Target, a winged helix-turn-helix domain-containing protein from Eubacteriales: MVFDPGQRILIGTEGECSLSKRESALLESLLRHPGQTFTREVLLSRVWGPDAPVEDGNLDNYVYFVRRRLRQVGSALEVCTVRGVGYRLERGHV

Starting nanobody: QVQLQESGGGLVQAGGSLRLSCAASGRTFSIRAMGWFRQAPGKEREFVAAIIISSGNTNYADSVKGRFTISRDNAKNTVYLQMNSLKPEDTAVYYCAAAVRIGRGRVRFYWGQGTQVTVSS

Co-folded model of the target and the binder:
Amino acid sequence: MVFDPGQRILIGTEGECSLSKRESALLESLLRHPGQTFTREVLLSRVWGPDAPVEDGNLDNYVYFVRRRLRQVGSALEVCTVRGVGYRLERGHV
Amino acid sequence: QVQLQESGGGLVQAGGSLRLSCAASGRTFSIRAMGWFRQAPGKEREFVAAIIISSGNTNYADSVKGRFTISRDNAKNTVYLQMNSLKPEDTAVYYCAAAVRIGRGRVRFYWGQGTQVTVSS
């Protein structure tokens, strides 16, 4: 999988797509430390800025969108929910 | 539709450097990204590095960050992998790959024949 956050392009073994600004920011944040769990607060701050509301609904919607994009391009990466904590990016290859 | 030819492999001592080249020919206008994968004996092929053709943005496996650099020559449809600070663990067959657009958000990978890189201790 190849990702360009500046142009918001995602390319995988099965396809390619463009990402929205928020989708790209979310994926970029998760990719900085693969396998690290990021709290909801950290992800909200990184994607919506340090003054963003602490409301969780917007984050969950964009996690859903990013999951779809990863499946669309055939990426082996998965966004995993860590219940009560947040999200992390894992290689979901089985 | 796309043919890839690698070159530049060989034997090198640990700590040394090597530069791989991959030239693309055929229907190169459809190439979205080019990159390198490697396969050591008894292991699965693993991603090494890639460059997006339209933007020049690069991606690297964690195991090679800071040591390997992918670059490209726009005029020649050629990508390079500069491999510095080589370790015995880098010993593998290195494959060039191209992600080729085949329609409506669809991509197919094309592969070169591979070039052997051997790093001796």
């Amino acid at each position: 999988m190849v990702f360009d956050p500046g142009q918001r392009i995602l390319i995988g073994t099965e396809g390619e797509c463009s990402l929205s600004k928020r989708e790209s920011a979310l994926l970029e944040s998760l990719l900085r430390h693969p396998g690290q769990t990021f709290t909801r607060e950290v992800l909200l701050s990184r994607v919506w800025g340090p003054d963003a509301p602490v409301e969780d609904g917007n984050l969950d919607n964009y996690v859903y969108f990013v999951r779809r994009r990863l499946r669309q391009v055939g990426s082996a990466l998965e966004v995993c929910t860590v219940r009560g904590v947040g999200y992390r990016l894992e290689r979901g290859h089985v | 539709q796309v043919q890839l030819q690698e070159s530049g492999g060989g034997l090198v001592q640990a700590g040394g450097s090597l530069r791989l080249s991959c030239a693309a020919s055929g229907r190169t206008f459809s190439i979205r990204a080019m990159g390198w994968f490697r396969q050591a004996p008894g292991k699965e092929r693993e991603f090494v590095a890639a460059i997006i053709i339209s933007s020049g943005n690069t991606n690297y496996a964690d195991s090679v960050k800071g040591r390997f650099t992918i670059s490209r020559d726009n005029a020649k449809n050629t990508v390079y992998l500069q491999m510095n600070s080589l370790k015995p663990e880098d010993t593998a067959v290195y494959y060039c790959a191209a992600a080729v657009r085949i329609g409506r958000g669809r991509v197919r990978f094309y592969w070169g024949q591979g070039t052997q890189v051997t790093v001796s201790s």

The site lies mainly near the target's N-terminus, on strands carrying Val2, Phe3, Asp4, Ile9, Ile11 and Glu16 and a loop running from Gly12 to Gly15. The nanobody's CDR2 sits over Val2 and Asp4, CDR3 follows the loop, and CDR1 reaches Glu16. Numbering is sequential along each chain, with no antibody scheme applied.

Every structure and outcome here is computed, and none has been checked by experiment. Mutations are always in the nanobody, and each variant is compared with the template, the best design so far.

Q: Give me a call on Ile52→Gly with Asn57→His: keep, cut, or indifferent?

A: Cut; predicted binding worsens sharply. In the template, CDR2's Ile52 nestles against the target's Val2, Asp4 and Ile11, while Asn57 rests on Asp4. The variant has no reliable placement. Glycine probably leaves a hole in a hydrophobic contact, though histidine may share the blame.

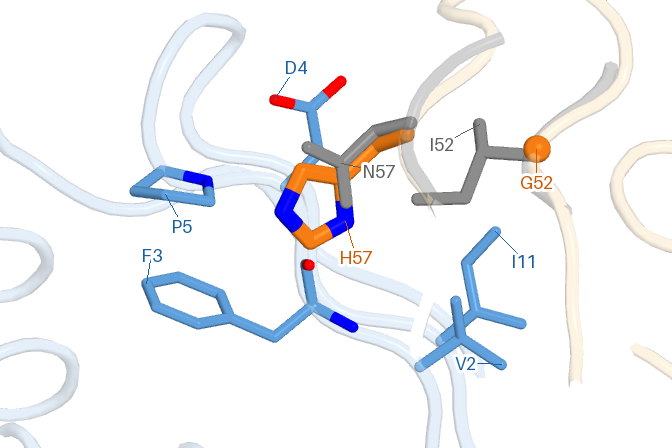
Ile52→Gly and Asn57→His overlaid on the template's pose near target Val2, Asp4 and Ile11, with old side chains gray, new ones orange and target residues blue. Dashes in these pictures mark polar contacts in a single prediction; the discussion ignores those that don't recur across predictions.

Q: Is the variant with Arg32→Glu, Ala50→Ser and Phe109→Met predicted to improve on the template?

A: No, it is a long step backward. CDR1's Arg32 forms a salt bridge with target Glu16, Ala50 touches Val2, and Phe109 covers Gly12 and Thr13. The variant's position is uncertain. Putting one acid opposite another is the obvious suspect, but it is not tested alone.

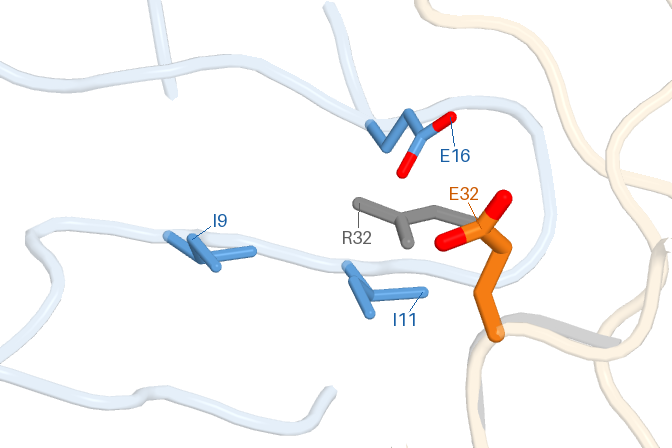
Arg32→Glu overlaid on the template's pose, with target Ile9, Ile11 and Glu16.

Q: Would Ala50→Pro with Phe109→Tyr be expected to bind more weakly than the template, or more strongly?

A: More weakly, most likely, and with no dependable binding geometry. Proline may distort the nanobody strand facing target Val2, while tyrosine adds a hydroxyl that may not fit by Gly12 and Thr13.

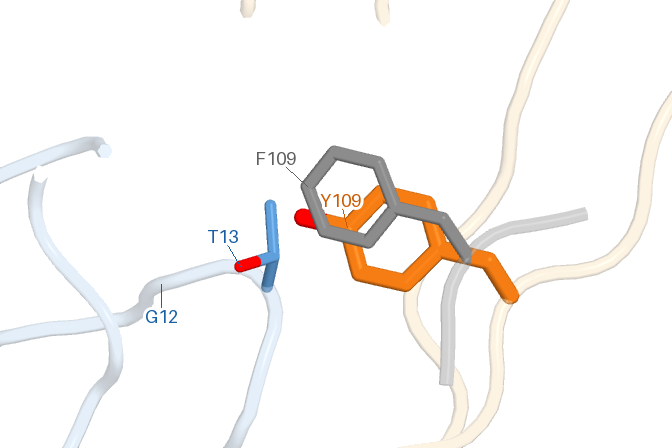
Phe109→Tyr beside target Gly12 and Thr13.

Q: Do Arg32→Ser, Arg101→Tyr and Phe109→Arg together improve predicted binding?

A: No, they make it much worse, and the docking becomes unclear. Serine cannot reproduce Arg32's salt bridge to target Glu16, and CDR3's Arg101, which only grazes that glutamate, loses its charge too. Stripping positive charge from around an acid plausibly hurts, as might replacing the ring beside Thr13.

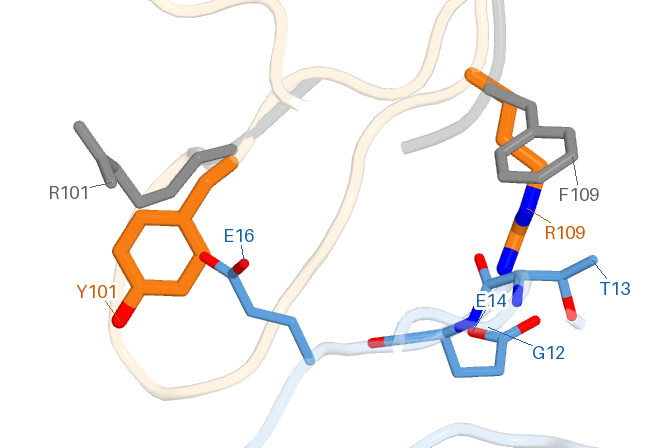
Arg101→Tyr and Phe109→Arg overlaid on the template's pose, with target Gly12, Thr13, Glu14 and Glu16.

Q: Relative to the template, would Asn59→Thr be expected to raise or lower binding?

A: Lower it, most likely. In CDR2, Asn59 lies against target Val2 and hydrogen-bonds to the backbone of Phe3. With threonine, the complex no longer settles convincingly. Threonine can hydrogen-bond too, so its branched shape may be the difficulty.

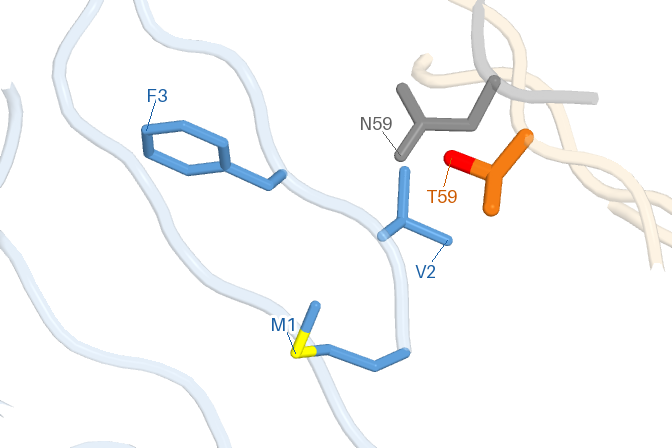
Asn59→Thr beside target Met1, Val2 and Phe3.

Q: What is the call on Val107→Ile: keep, cut, or indifferent?

A: Keep; predicted binding improves. This CDR3 position makes a backbone-to-backbone hydrogen bond with target Glu14 and leans on Gly15 and Glu16. Isoleucine preserves all that and also reaches Ile11. Its extra carbon probably fills spare room without disturbing the backbone pairing. This variant becomes the template.

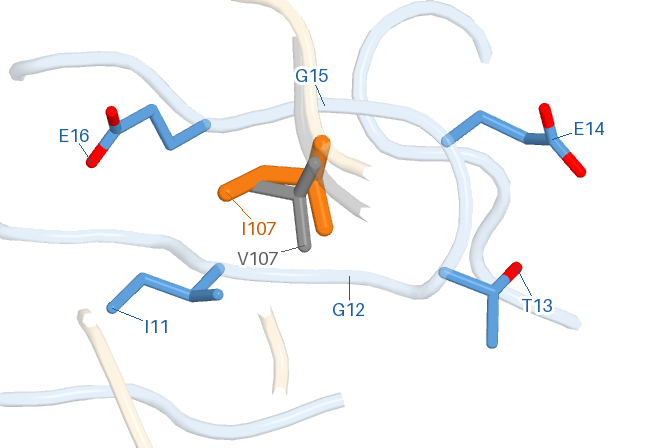
Val107→Ile along the target stretch from Ile11 to Glu16.

Q: Is Thr58→Ala with Phe109→Pro predicted to be an improvement on the template?

A: Yes, an improvement. CDR2's position 58 has no lasting target contact either way, and proline sits against Thr13 as phenylalanine did. Elsewhere, Arg32 gains contact with target Ile11, while Ile107 trades Ile11 for Thr13 and Glu14. Removing the large ring may let CDR3 settle along the loop, though the mutations are not separated. Both carry forward.

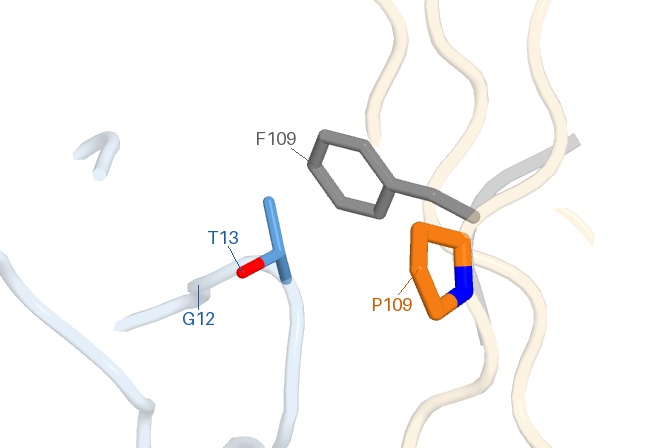
Phe109→Pro beside target Gly12 and Thr13.

Q: Would Arg32→Ile with Arg106→Leu be expected to bind more weakly or more strongly?

A: Far more weakly, most likely, with no trustworthy pose. Isoleucine might suit target Ile11, but it cannot replace Arg32's salt bridge with Glu16. CDR3's Arg106 only brushes Glu14 and Gly15, making position 32 the likelier cause, although both mutations remove positive charge near an acidic surface.

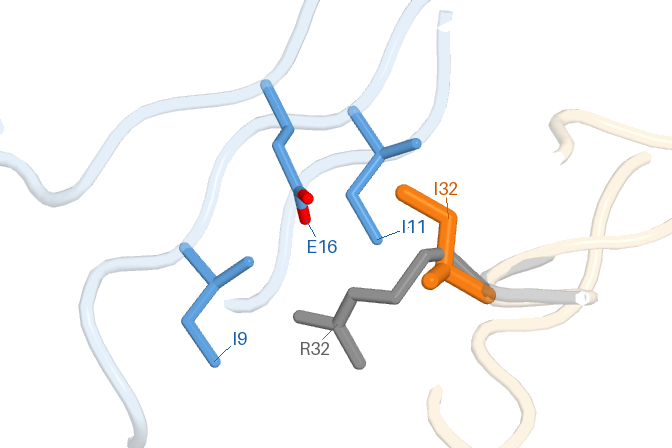
Arg32→Ile overlaid on the template's pose, with target Ile9, Ile11 and Glu16.

Q: Does Ser55→Thr with Pro109→Thr improve predicted binding?

A: Yes. In CDR2, Thr55 retains serine's hydrogen bond to target Asp4. Thr109 stays against Thr13 and adds a hydrogen bond to its backbone, which proline's side chain cannot make. Ile52 also picks up target Ile9. The new bond is an appealing explanation, but the credit belongs to the pair, and both join the template.

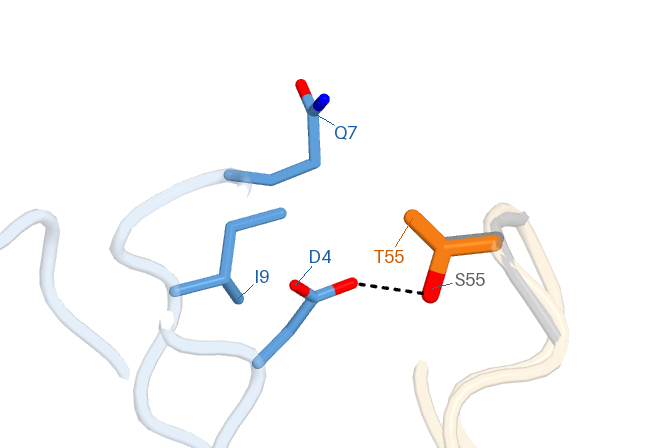
Ser55→Thr beside target Asp4, Gln7 and Ile9.

Q: Would Ala50→Trp with Gly105→Asp be expected to raise or lower binding?

A: Lower it, and by a lot. The template's small Ala50 meets target Val2, while CDR3's Gly105 pairs its backbone with that of Glu16. The variant cannot be placed with any certainty. Tryptophan may crowd the interface, and aspartate may repel the glutamate.

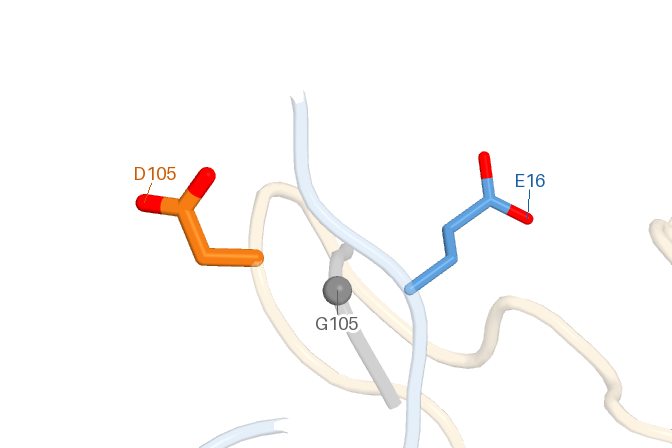
Gly105→Asp beside target Glu16.

Q: Give me a call on Asn57→Val, Asn59→Ser and Arg106→Lys together: keep, cut, or indifferent?

A: Keep; predicted binding improves. Val57 still rests on target Asp4, and Lys106 remains at the fringe of Glu14 and Gly15. Ser59 preserves the Val2 contact and the hydrogen bond to Phe3's backbone, though it no longer presses against Phe3. Ile52 loses Ile9. These contacts do not explain the gain, but unbranched serine seems to fit position 59 where threonine did not. All three carry forward.

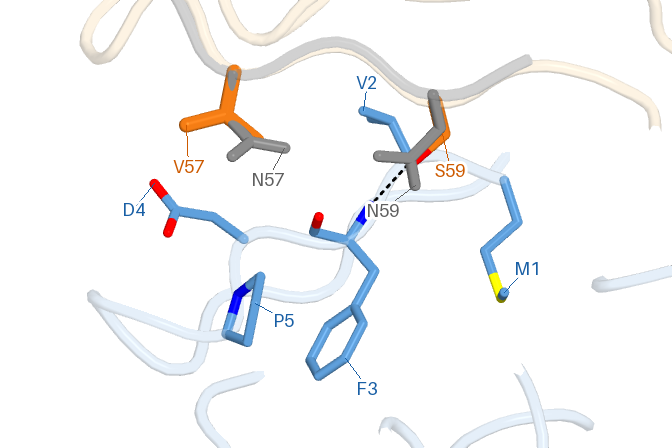
Asn57→Val and Asn59→Ser along the target stretch from Met1 to Pro5.

Q: Is Ala58→Phe with Arg101→Lys predicted to improve on the template?

A: No, it is a step backward. By now Arg101 has its own salt bridge to target Glu16, and lysine keeps it. Phe58 only skims Val2, as alanine did, but Arg32 loses contact with Ile11. Lysine may organize this corner less well than arginine's broad guanidinium group, or the added ring may be responsible.

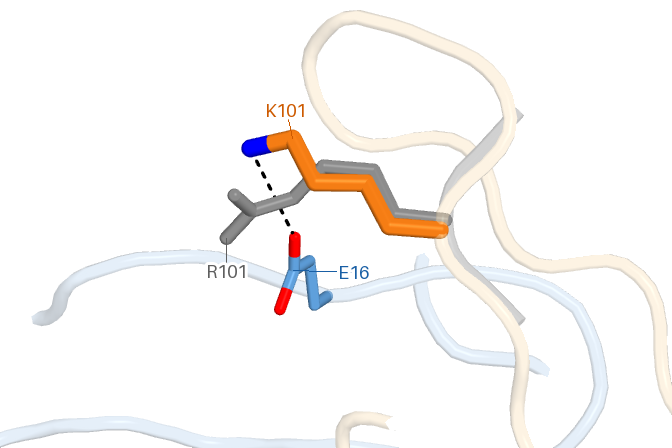
Arg101→Lys beside target Glu16.

Q: Would the variant with Ile107→Asp, Arg108→His and Thr109→Asp be expected to bind more weakly or more strongly?

A: Much more weakly, most likely, and its placement is unresolved. Ile107 lines the target from Thr13 to Glu16, Thr109 hydrogen-bonds to Thr13's backbone, and Arg108 hardly reaches Thr13. The mutations give up a hydrophobic side chain and bring acids toward Glu14 and Glu16, probably harming both packing and charge balance.

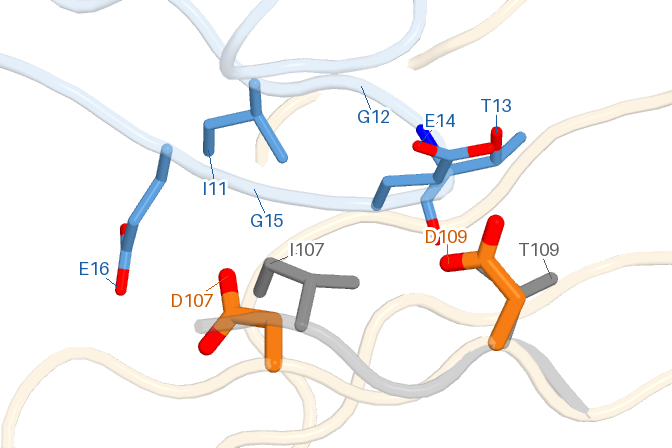
Ile107→Asp and Thr109→Asp overlaid on the template's pose, along target Ile11 to Glu16.

Q: Do Ala50→Trp, Gly105→Tyr and Lys106→Tyr together improve predicted binding?

A: No, they make it far worse. Trp50 reaches target Met1 as well as Val2, Tyr105 keeps the backbone bond to Glu16, and Tyr106 just grazes Glu14. The losses come elsewhere: nanobody Ala33 parts from target Ile11, Phe47 from Met1, and Ile52 from Asp4. The bulky rings may be propping the surfaces apart.

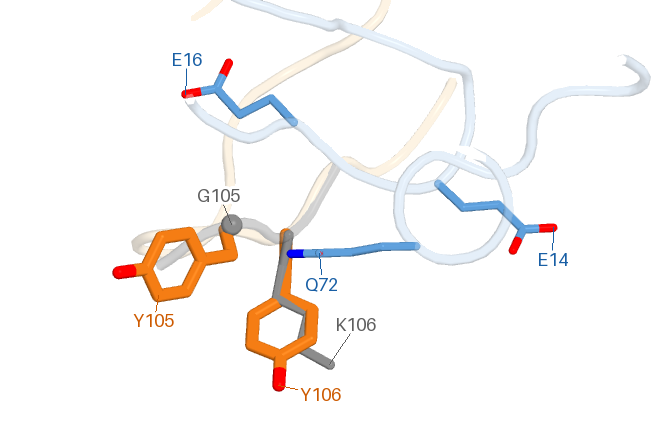
Gly105→Tyr and Lys106→Tyr with target Glu14, Glu16 and Gln72.

Q: Would Ala50→Asp, Thr55→Gly and Gly105→Asp be expected to raise or lower binding?

A: Lower it steeply. Asp50 stays on target Val2 and gains a hydrogen bond to Met1's backbone, and Asp105 keeps the backbone bond to Glu16. Gly55, however, gives up the bond to Asp4 and merely brushes Gln7. The nanobody shifts, losing Ala33's contact with Ile11, Phe47's with Met1, and Ser59's bond to Phe3. The missing hydroxyl and the added negative charge could each contribute.

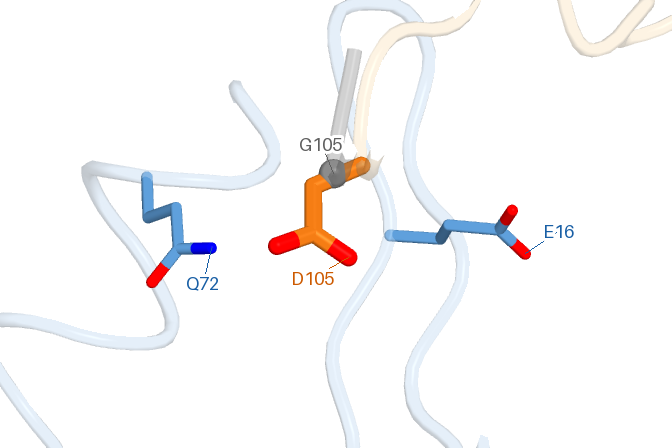
Gly105→Asp with target Glu16 and Gln72.

Q: What is the call on Arg32→Ile, Ala58→Asp and Arg101→Tyr: keep, cut, or indifferent?

A: Cut; predicted binding falls a long way, and no clear pose emerges. Both arginines that form salt bridges with target Glu16 are gone. That seems likelier to matter than position 58, at the edge of Val2, although aspartate there tilts the charge further negative.

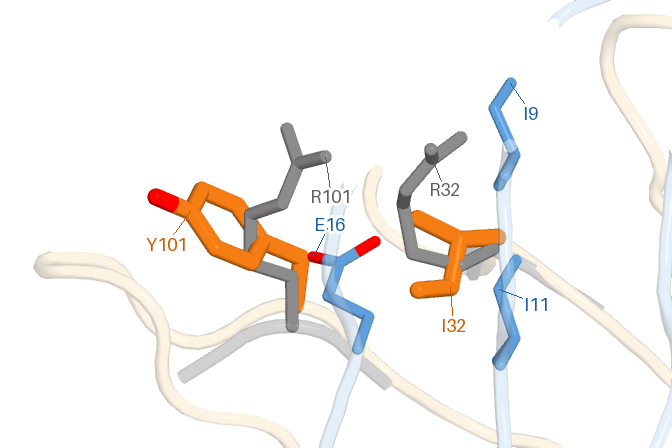
Arg32→Ile and Arg101→Tyr overlaid on the template's pose, with target Ile9, Ile11 and Glu16.

Q: Is Gly105→Asn predicted to be an improvement on the template?

A: No, it is roughly equal, so glycine stays. Asparagine makes the same backbone hydrogen bond with target Glu16. Because that bond needs no side chain, the position apparently has room for a modest, neutral one without gaining from it.

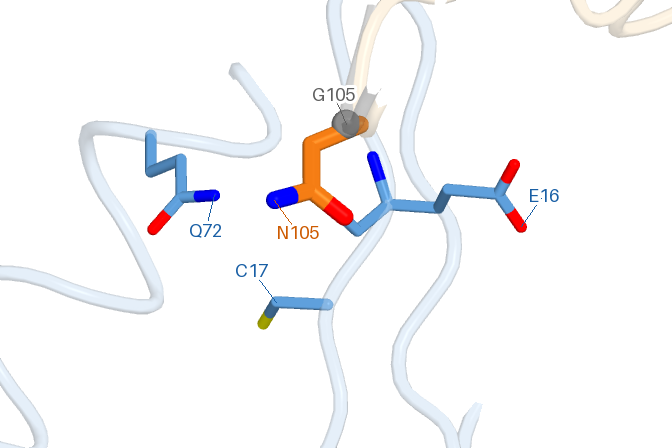
Gly105→Asn with target Glu16, Cys17 and Gln72.

Q: Would Arg101→Asn be expected to bind more weakly than the template, or more strongly?

A: Far more weakly, most likely. Short, neutral asparagine cannot form the salt bridge to target Glu16, and the pose becomes unreliable even with Arg32 still present. This lone mutation shows that Arg101 matters in the model, probably through its charge and reach.

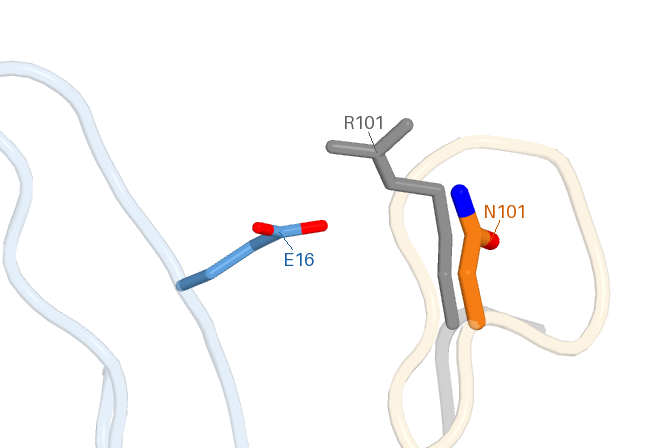
Arg101→Asn overlaid on the template's pose, beside target Glu16.

The best design overall carries Ser55→Thr, Asn57→Val, Thr58→Ala, Asn59→Ser, Arg106→Lys, Val107→Ile and Phe109→Thr. It has a confidently modelled interface and is predicted to bind far better than the starting nanobody.

Final sequence: QVQLQESGGGLVQAGGSLRLSCAASGRTFSIRAMGWFRQAPGKEREFVAAIIISTGVASYADSVKGRFTISRDNAKNTVYLQMNSLKPEDTAVYYCAAAVRIGRGKIRTYWGQGTQVTVSS

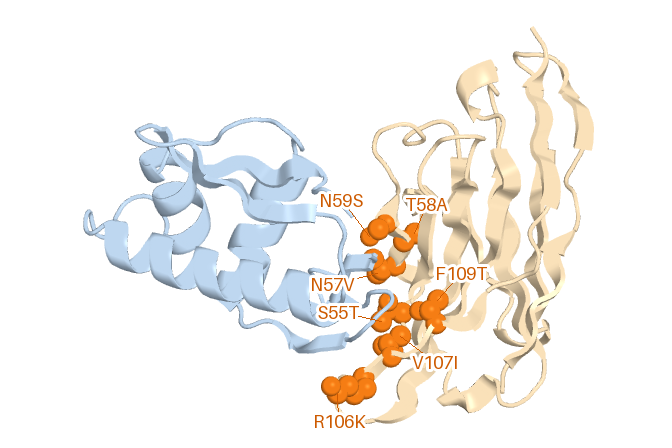
The whole final complex, with the target pale blue, the nanobody pale orange, and side chains that differ from the start as orange spheres.

So what does this target want? Around its Glu16, the predictions favor arginines at nanobody positions 32 and 101, with the cleanest evidence for 101. Along its Thr13 to Glu16 stretch, they favor backbone pairing through positions 105 and 107, with glycine or asparagine at 105, hydrophobic isoleucine at 107, and a small hydrogen-bonding threonine at 109.

On the CDR2 side, the favored design keeps a small Ala50 against target Val2 and a hydrophobic Ile52 across Val2, Asp4 and Ile11. Hydroxyls at 55 and 59 bond to Asp4 and Phe3's backbone, and Val57 rests on Asp4. Most of these preferences come from combined mutations, so they are less certain individually.

The predictions argue against removing either arginine, adding acids near the target's glutamates, putting threonine at 59, or combining bulky rings at 50, 105 and 106. They favor modest changes in shape that preserve the salt bridges and backbone bonds.